# Tuning a minibinder against a sponge death domain-containing protein

Target, a death domain-containing protein from Amphimedon queenslandica (possibly just one domain of it): AETSESPPSKRSRTVQPTGLLDTSNLIDVLDVLGKHGYSGVSYYKLGLRLGLHSGTLDVIEKDNKGDTNSCLRKCLTAWLEQRDSVMRRGRPTYDTLIQALRDEGENAVADGIERDINSKE

Starting binder, 67 residues: NEEEELEQKLFIKFYRKFYDENYKEVYEKLKEEYGGDDDEIEDMAQLYLLDAFEEKFPEILKELRAQ

Predicted complex (target, then binder):
Amino acid sequence: AETSESPPSKRSRTVQPTGLLDTSNLIDVLDVLGKHGYSGVSYYKLGLRLGLHSGTLDVIEKDNKGDTNSCLRKCLTAWLEQRDSVMRRGRPTYDTLIQALRDEGENAVADGIERDINSKE
Amino acid sequence: NEEEELEQKLFIKFYRKFYDENYKEVYEKLKEEYGGDDDEIEDMAQLYLLDAFEEKFPEILKELRAQ
């Protein structure tokens, strides 16, 4: 019986930079933001800090008629898809999200997320 | 809440105007000064515009409340 761990070669071939997030992580990102009290009302400013351009965010706002939950979801999706200047500003990681939240004055939310991430093994 | 939602809508409205009025000049100034690749200059311009507008937005809100 082969009881060895998952073959390291498969994980090595799927290069995963430390902490890189993608759209499969959207629900977890939304959950941790909500857990720590982020309302989502400032999604537009958050998107700008994450590297999204006003054109992308304007389309999101118009397509969702300013509905906060839908706009936040679409904003985070665009970020996780690395649109616009996201790759220049900082790849989609929890560290990048935390810094963007601090830049917009959401320090309590950022602190909470940081604690959760640091406590996970 | 509705007060924060209104403030966000006002942010978007006035940021778009500020952006459209200033983007070209900011980009061209940064390109002349630093001369880097276009994507780097674009990112610098995006951040510059956001930082500059966040300094102006409280004044805009104050004027709107005075009406």
């Amino acid at each position: 019986a082969e009881t060895s761990e998952s073959p390291p070669s498969k994980r090595s071939r799927t290069v995963q930079p430390t902490g890189l997030l993608d759209t499969s992580n959207l629900i977890d990102v939304l959950d941790v933001l909500g857990k720590h009290g982020y309302s989502g009302v400032s999604y537009y400013k958050l998107g700008l800090r994450l590297g999204l351009h006003s054109g992308t965010l304007d389309v999101i706002e118009k397509d969702n008629k300013g509905d906060t939950n839908s706009c936040l979801r679409k904003c985070l999706t665009a970020w996780l898809e690395q649109r616009d200047s996201v790759m220049r500003r900082g790849r989609p990681t929890y560290d990048t999200l935390i810094q963007a939240l601090r830049d917009e004055g959401e320090n309590a939310v950022a602190d909470g997320i940081e604690r959760d991430i640091n406590s996970k093994e | 809440n509705e007060e924060e939602e209104l403030e966000q809508k006002l942010f978007i409205k006035f940021y778009r105007k500020f952006y459209d009025e200033n983007y070209k000049e900011v980009y061209e100034k940064l390109k002349e000064e630093y001369g880097g690749d276009d994507d780097e200059i674009e990112d610098m311009a995006q951040l510059y515009l956001l930082d500059a507008f966040e300094e102006k937005f409280p004044e805009i809100l104050k004027e709107l409340r005075a009406q």

The binder meets the site with two helices. Helix 1 lies against target V41, S42, Y44, K45, L48, S54 and D58. Helix 2 covers target L48, H53 and S85 and brings acidic side chains up to target R49, R88 and R89.

All structures and binding effects here come from computer modelling, not from measurement. Each step mutates the working design, meaning the best binder so far.

## Step 1: E5H + E42W

The modelled interface deteriorates. On helix 1, H5 rests against target V41, which E5 only grazes, and on helix 2, W42 takes over the contact with target H53. However, binder F11 loses target Y44 and binder Q46 loses target H53, so the new rings may disturb existing packing.

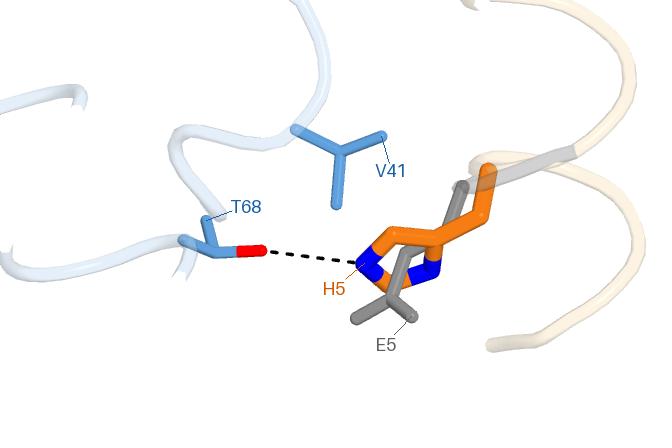
E5H beside target V41 and T68, with the old side chain in gray, the new one in orange and target residues in blue. These views use one predicted model apiece and draw its polar contacts as dashes; the text follows the consensus of the predictions, so the two can differ.

## Step 2: E5I + D43E

Predicted affinity is much lower. I5 settles against target V41. On helix 2, E43 keeps the salt bridge to target R89 but no longer touches target S85. The longer acid may fit poorly, although these modest contact changes hardly explain so large a drop.

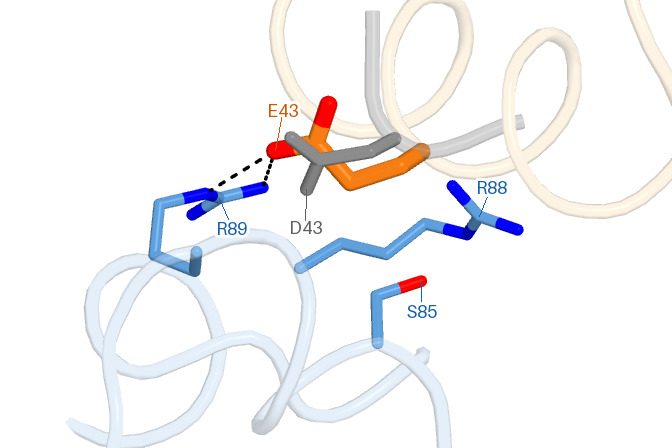
D43E with target S85, R88 and R89.

## Step 3: Y15H + E40Q + D43A

This combination is predicted to be damaging. On helix 1, H15 keeps target L48 but loses target S54, while Q40 on helix 2 gains a hydrogen bond to target R88. A43 offers target R89 only a backbone hydrogen bond in place of a salt bridge. Removing acids beside these arginines is a plausible cost.

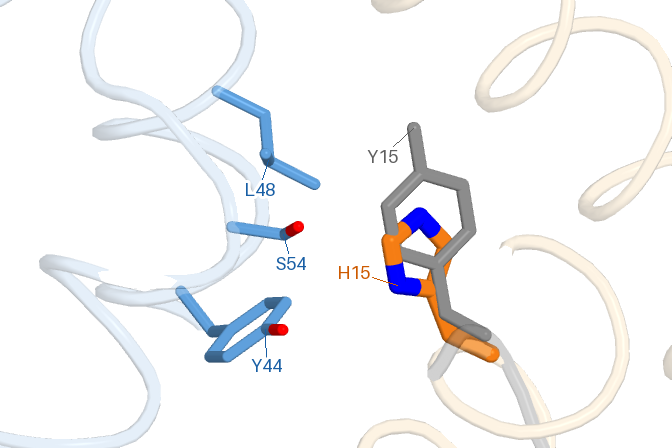
Y15H with target Y44, L48 and S54.

## Step 4: I12M + D43Y

The modelled interface deteriorates sharply, and the binder cannot be placed reliably. In the working design, I12 packs against target Y44 and D43 pairs with target R89. A bulky, neutral tyrosine cannot replace that charge pair, but the flexible methionine could also contribute.

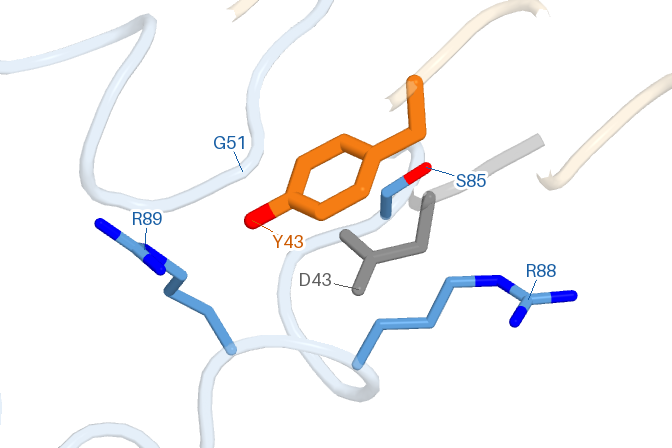
D43Y with target G51, S85, R88 and R89.

## Step 5: Q8N + F11N + Q46L

Predicted affinity falls steeply, leaving no trustworthy model of the complex. The original Q8 touches target V41 and S42, and Q46 touches target H53. F11 lies against target Y44 and K45, so swapping its ring for a small polar amide is a likely culprit, though not an isolated one.

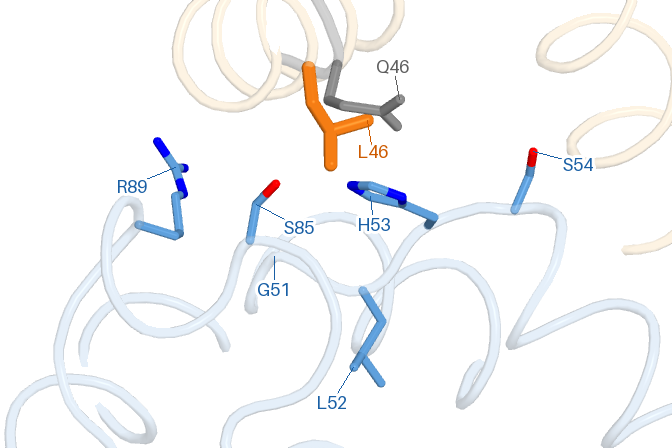
Q46L with target G51, L52, H53, S54, S85 and R89.

## Step 6: Q8N + D39Y

These mutations are predicted to be severely damaging. The shorter N8 keeps target V41 but loses target S42. Y39, on helix 2, trades contact with target R88 for packing and backbone hydrogen bonds at target D84 and S85. Binder F11 slips off target Y44, which may outweigh the new bonds.

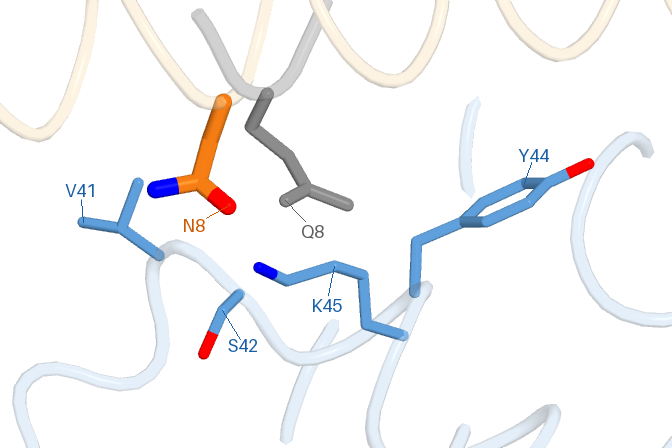
Q8N with target V41, S42, Y44 and K45.

## Step 7: F11V + I12R + E42Q

Predicted affinity is far lower, and the binding arrangement becomes too uncertain to read. Binder F11 and I12 normally share target Y44. Shrinking one and charging the other probably undermines that hydrophobic patch, while E42Q removes a charge beside target H53.

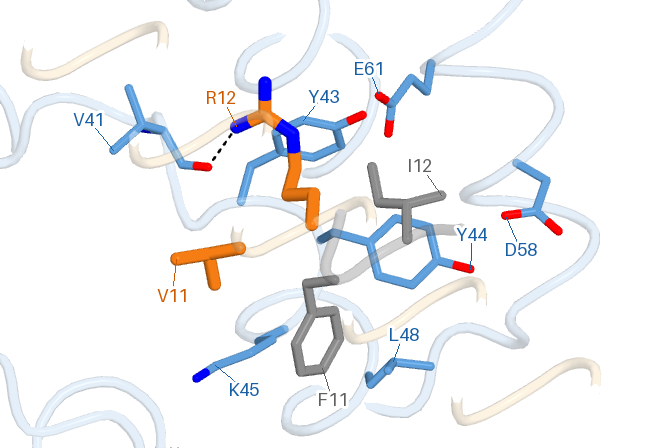
I12R and F11V with target V41, Y43, Y44, K45, L48, D58 and E61.

## Step 8: Q8S + Y15H + Q46E

The modelled interface improves, and this becomes the working design. S8 gives up target S42 but hydrogen-bonds to the backbone of target V41. H15 exchanges target S54 for Y44 while keeping L48. E46 stays against target H53, which gains a hydrogen bond from binder E42. Y15H also appears in the unfavorable step 3, so the accompanying mutations evidently matter.

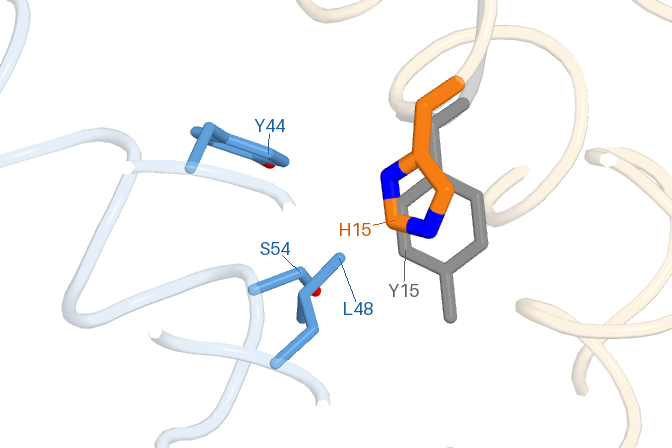
Y15H with target Y44, L48 and S54.

## Step 9: E54L + R65K

Here predicted affinity is lower. On helix 2, E54 bridges to target R49 but sits near the like charge of target E104. L54 instead packs along target K45 and R49, and binder position 65 has no lasting contact either way. The D37 and D51 salt bridges to target R88 and R49, respectively, also disappear, possibly cancelling any packing gain.

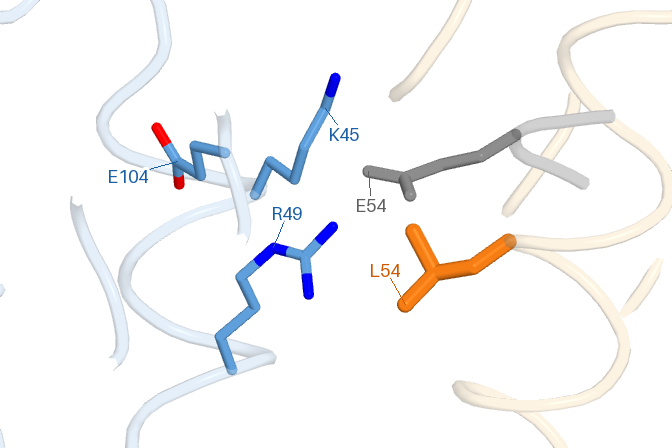
E54L with target K45, R49 and E104.

## Step 10: E40D + D51E

The pair is predicted to be tolerated, with no real gain, so the working design stays. Binder D40 and D39 form salt bridges to target R88, while the longer E51 on helix 2 drifts from target R49. These effects may offset each other.

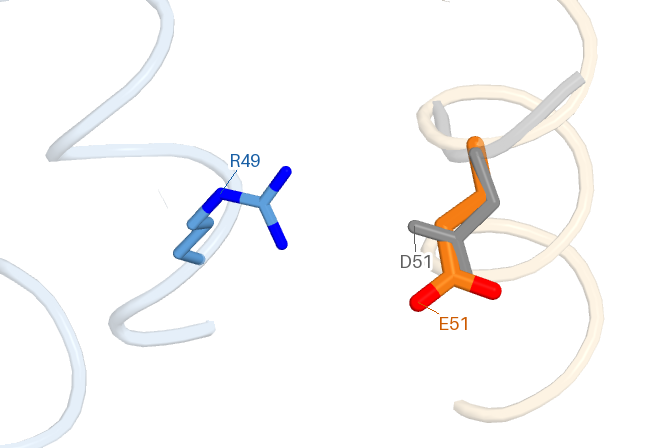
D51E with target R49.

## Step 11: E4K + E25K + E54L

The modelled interface deteriorates. K4, near the start of helix 1, gains a salt bridge to target E106, and K25 makes no stable contact. L54 again trades charge pairing for packing. Meanwhile binder D37 loses target R88, E42 loses its hydrogen bond to target H53, and D43 loses its packing against target S85. No single cause stands out.

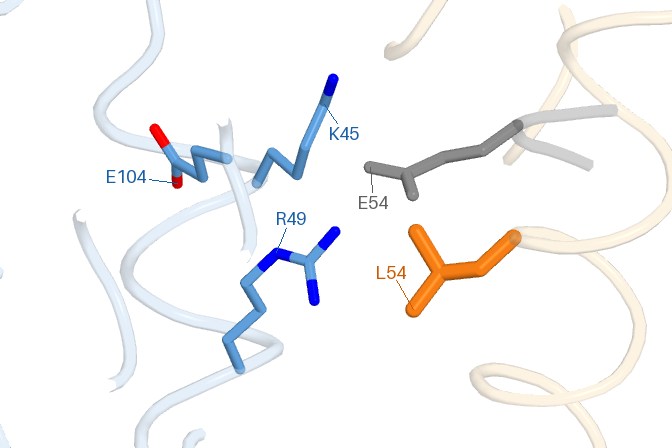
E54L with target K45, R49 and E104.

## Step 12: E4K + L50A

This pair is predicted to be advantageous and is carried forward. K4 reaches target E106, which E4 does not. On helix 2, the smaller A50 keeps target L48 but releases R49, and the binder shifts. Binder F11 gains target L48, H15 gains target S54, and D51 switches from target R49 to R89. Less bulk may let the helices seat better, although the two mutations cannot be separated.

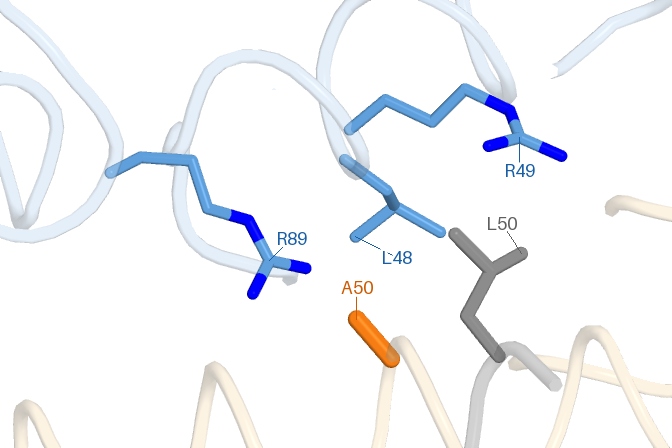
L50A with target L48, R49 and R89.

## Step 13: H15W + D51R

Predicted affinity drops. W15 keeps the contacts of H15 and adds a hydrogen bond to target S54. R51, however, replaces a salt bridge to target R89 with two positive charges side by side, which is the likelier problem.

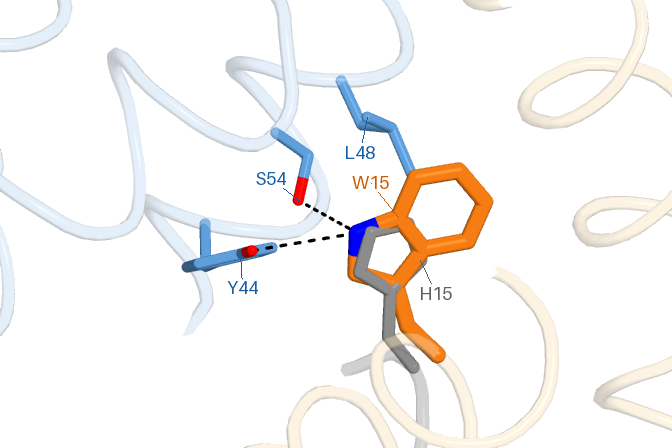
H15W with target Y44, L48 and S54.

## Step 14: E46S + L47I

These helix 2 mutations are predicted to be damaging. S46 still touches target H53 but loses the hydrogen bond to the target S54 backbone, probably because it is too short. I47 keeps the leucine's contacts with target S85, R88 and R89. Elsewhere, binder K4 loses target E106 and binder Y19 loses target S54.

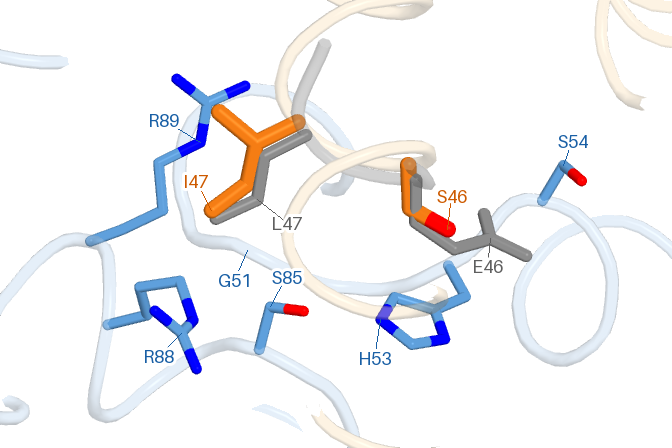
L47I and E46S with target G51, H53, S54, S85, R88 and R89.

## Step 15: E5K + L47A + E54L

Predicted affinity is essentially unchanged, and the mutations are not kept. K5 touches target V41 just as E5 does. A47 gives up most of the leucine's packing around target R88 and R89. L54 stays against target K45 and R49 without the glutamate's salt bridges. A gain could be masking a loss.

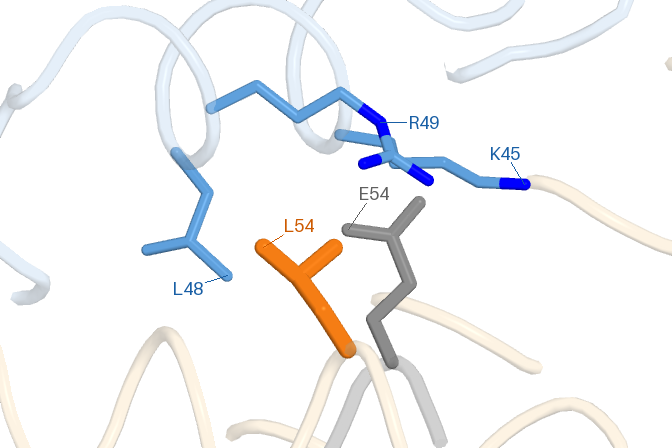
E54L with target K45, L48 and R49.

## Step 16: R16Q + E54L

The modelled interface improves, giving a new working design. On helix 1, Q16 replaces the salt bridge to target D58 with a hydrogen bond and packing. L54 lies along target K45 and R49, whose hydrocarbon stems can suit a leucine. E54L belongs to unfavorable combinations before the shift in step 12, so its value may depend on that seating, or Q16 may supply the gain.

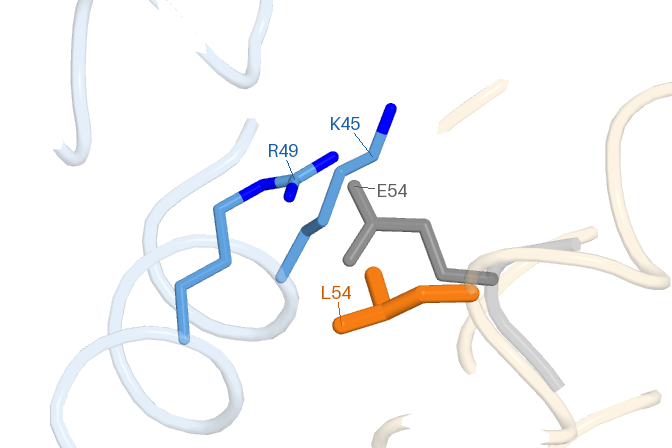
E54L with target K45 and R49.

## Step 17: K4R + F11I + Q16H

The combination is predicted to be strongly damaging. R4 preserves the bridge to target E106, and H16 preserves the contacts with target D58. I11 keeps target K45 but loses Y44 and L48, which points to the missing aromatic ring as the main cost.

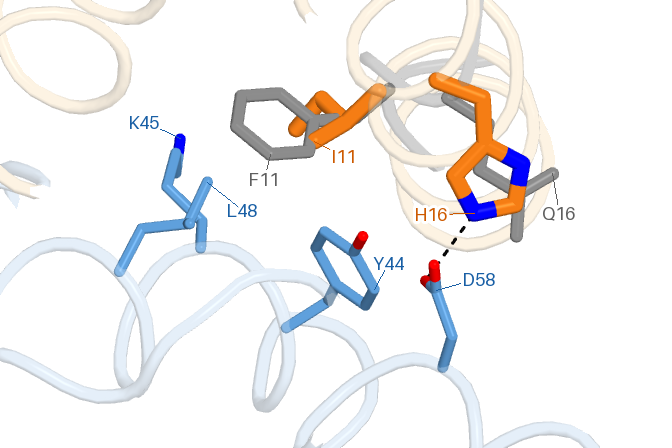
F11I and Q16H with target Y44, K45, L48 and D58.

## The resulting design

The best design comes from step 16 and carries E4K + Q8S + Y15H + R16Q + Q46E + L50A + E54L. Its interface is modelled with confidence, and its predicted affinity is far higher than that of the starting binder.

Final binder: NEEKELESKLFIKFHQKFYDENYKEVYEKLKEEYGGDDDEIEDMAELYLADAFLEKFPEILKELRAQ

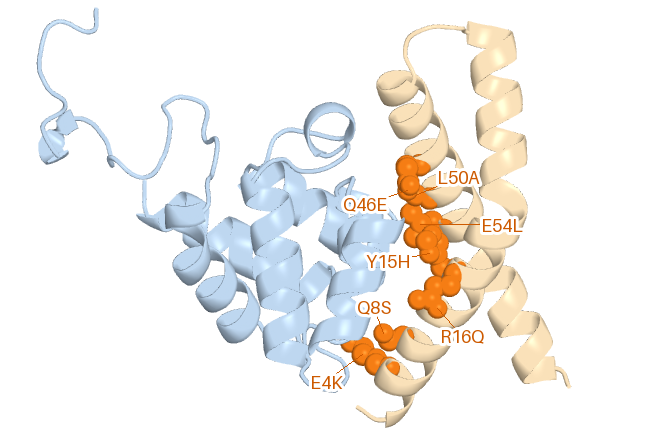
The final complex, with the target in pale blue, the binder in pale orange and side chains that differ from the start as orange spheres.

## What this target wants

On helix 1, the predictions favor a hydrophobic core of F11 and I12 against target Y44, with F11 also covering target K45 and L48. Around it, they favor a small hydrogen-bonding S8 at target V41, H15 at target Y44 and S54, a neutral polar Q16 at target D58, and a positive K4 near target E106.

On helix 2, they favor short acids at 43 and 51 facing target R88 and R89, and E46 reaching the target S54 backbone beside H53. A small A50 suits target L48, and in that setting L54 fits along target K45 and R49.

The predictions argue against replacing F11 or D43, putting asparagine at 8, shortening E46, or placing a positive charge at 51. Since every step combines mutations, these preferences are inferences rather than isolated effects.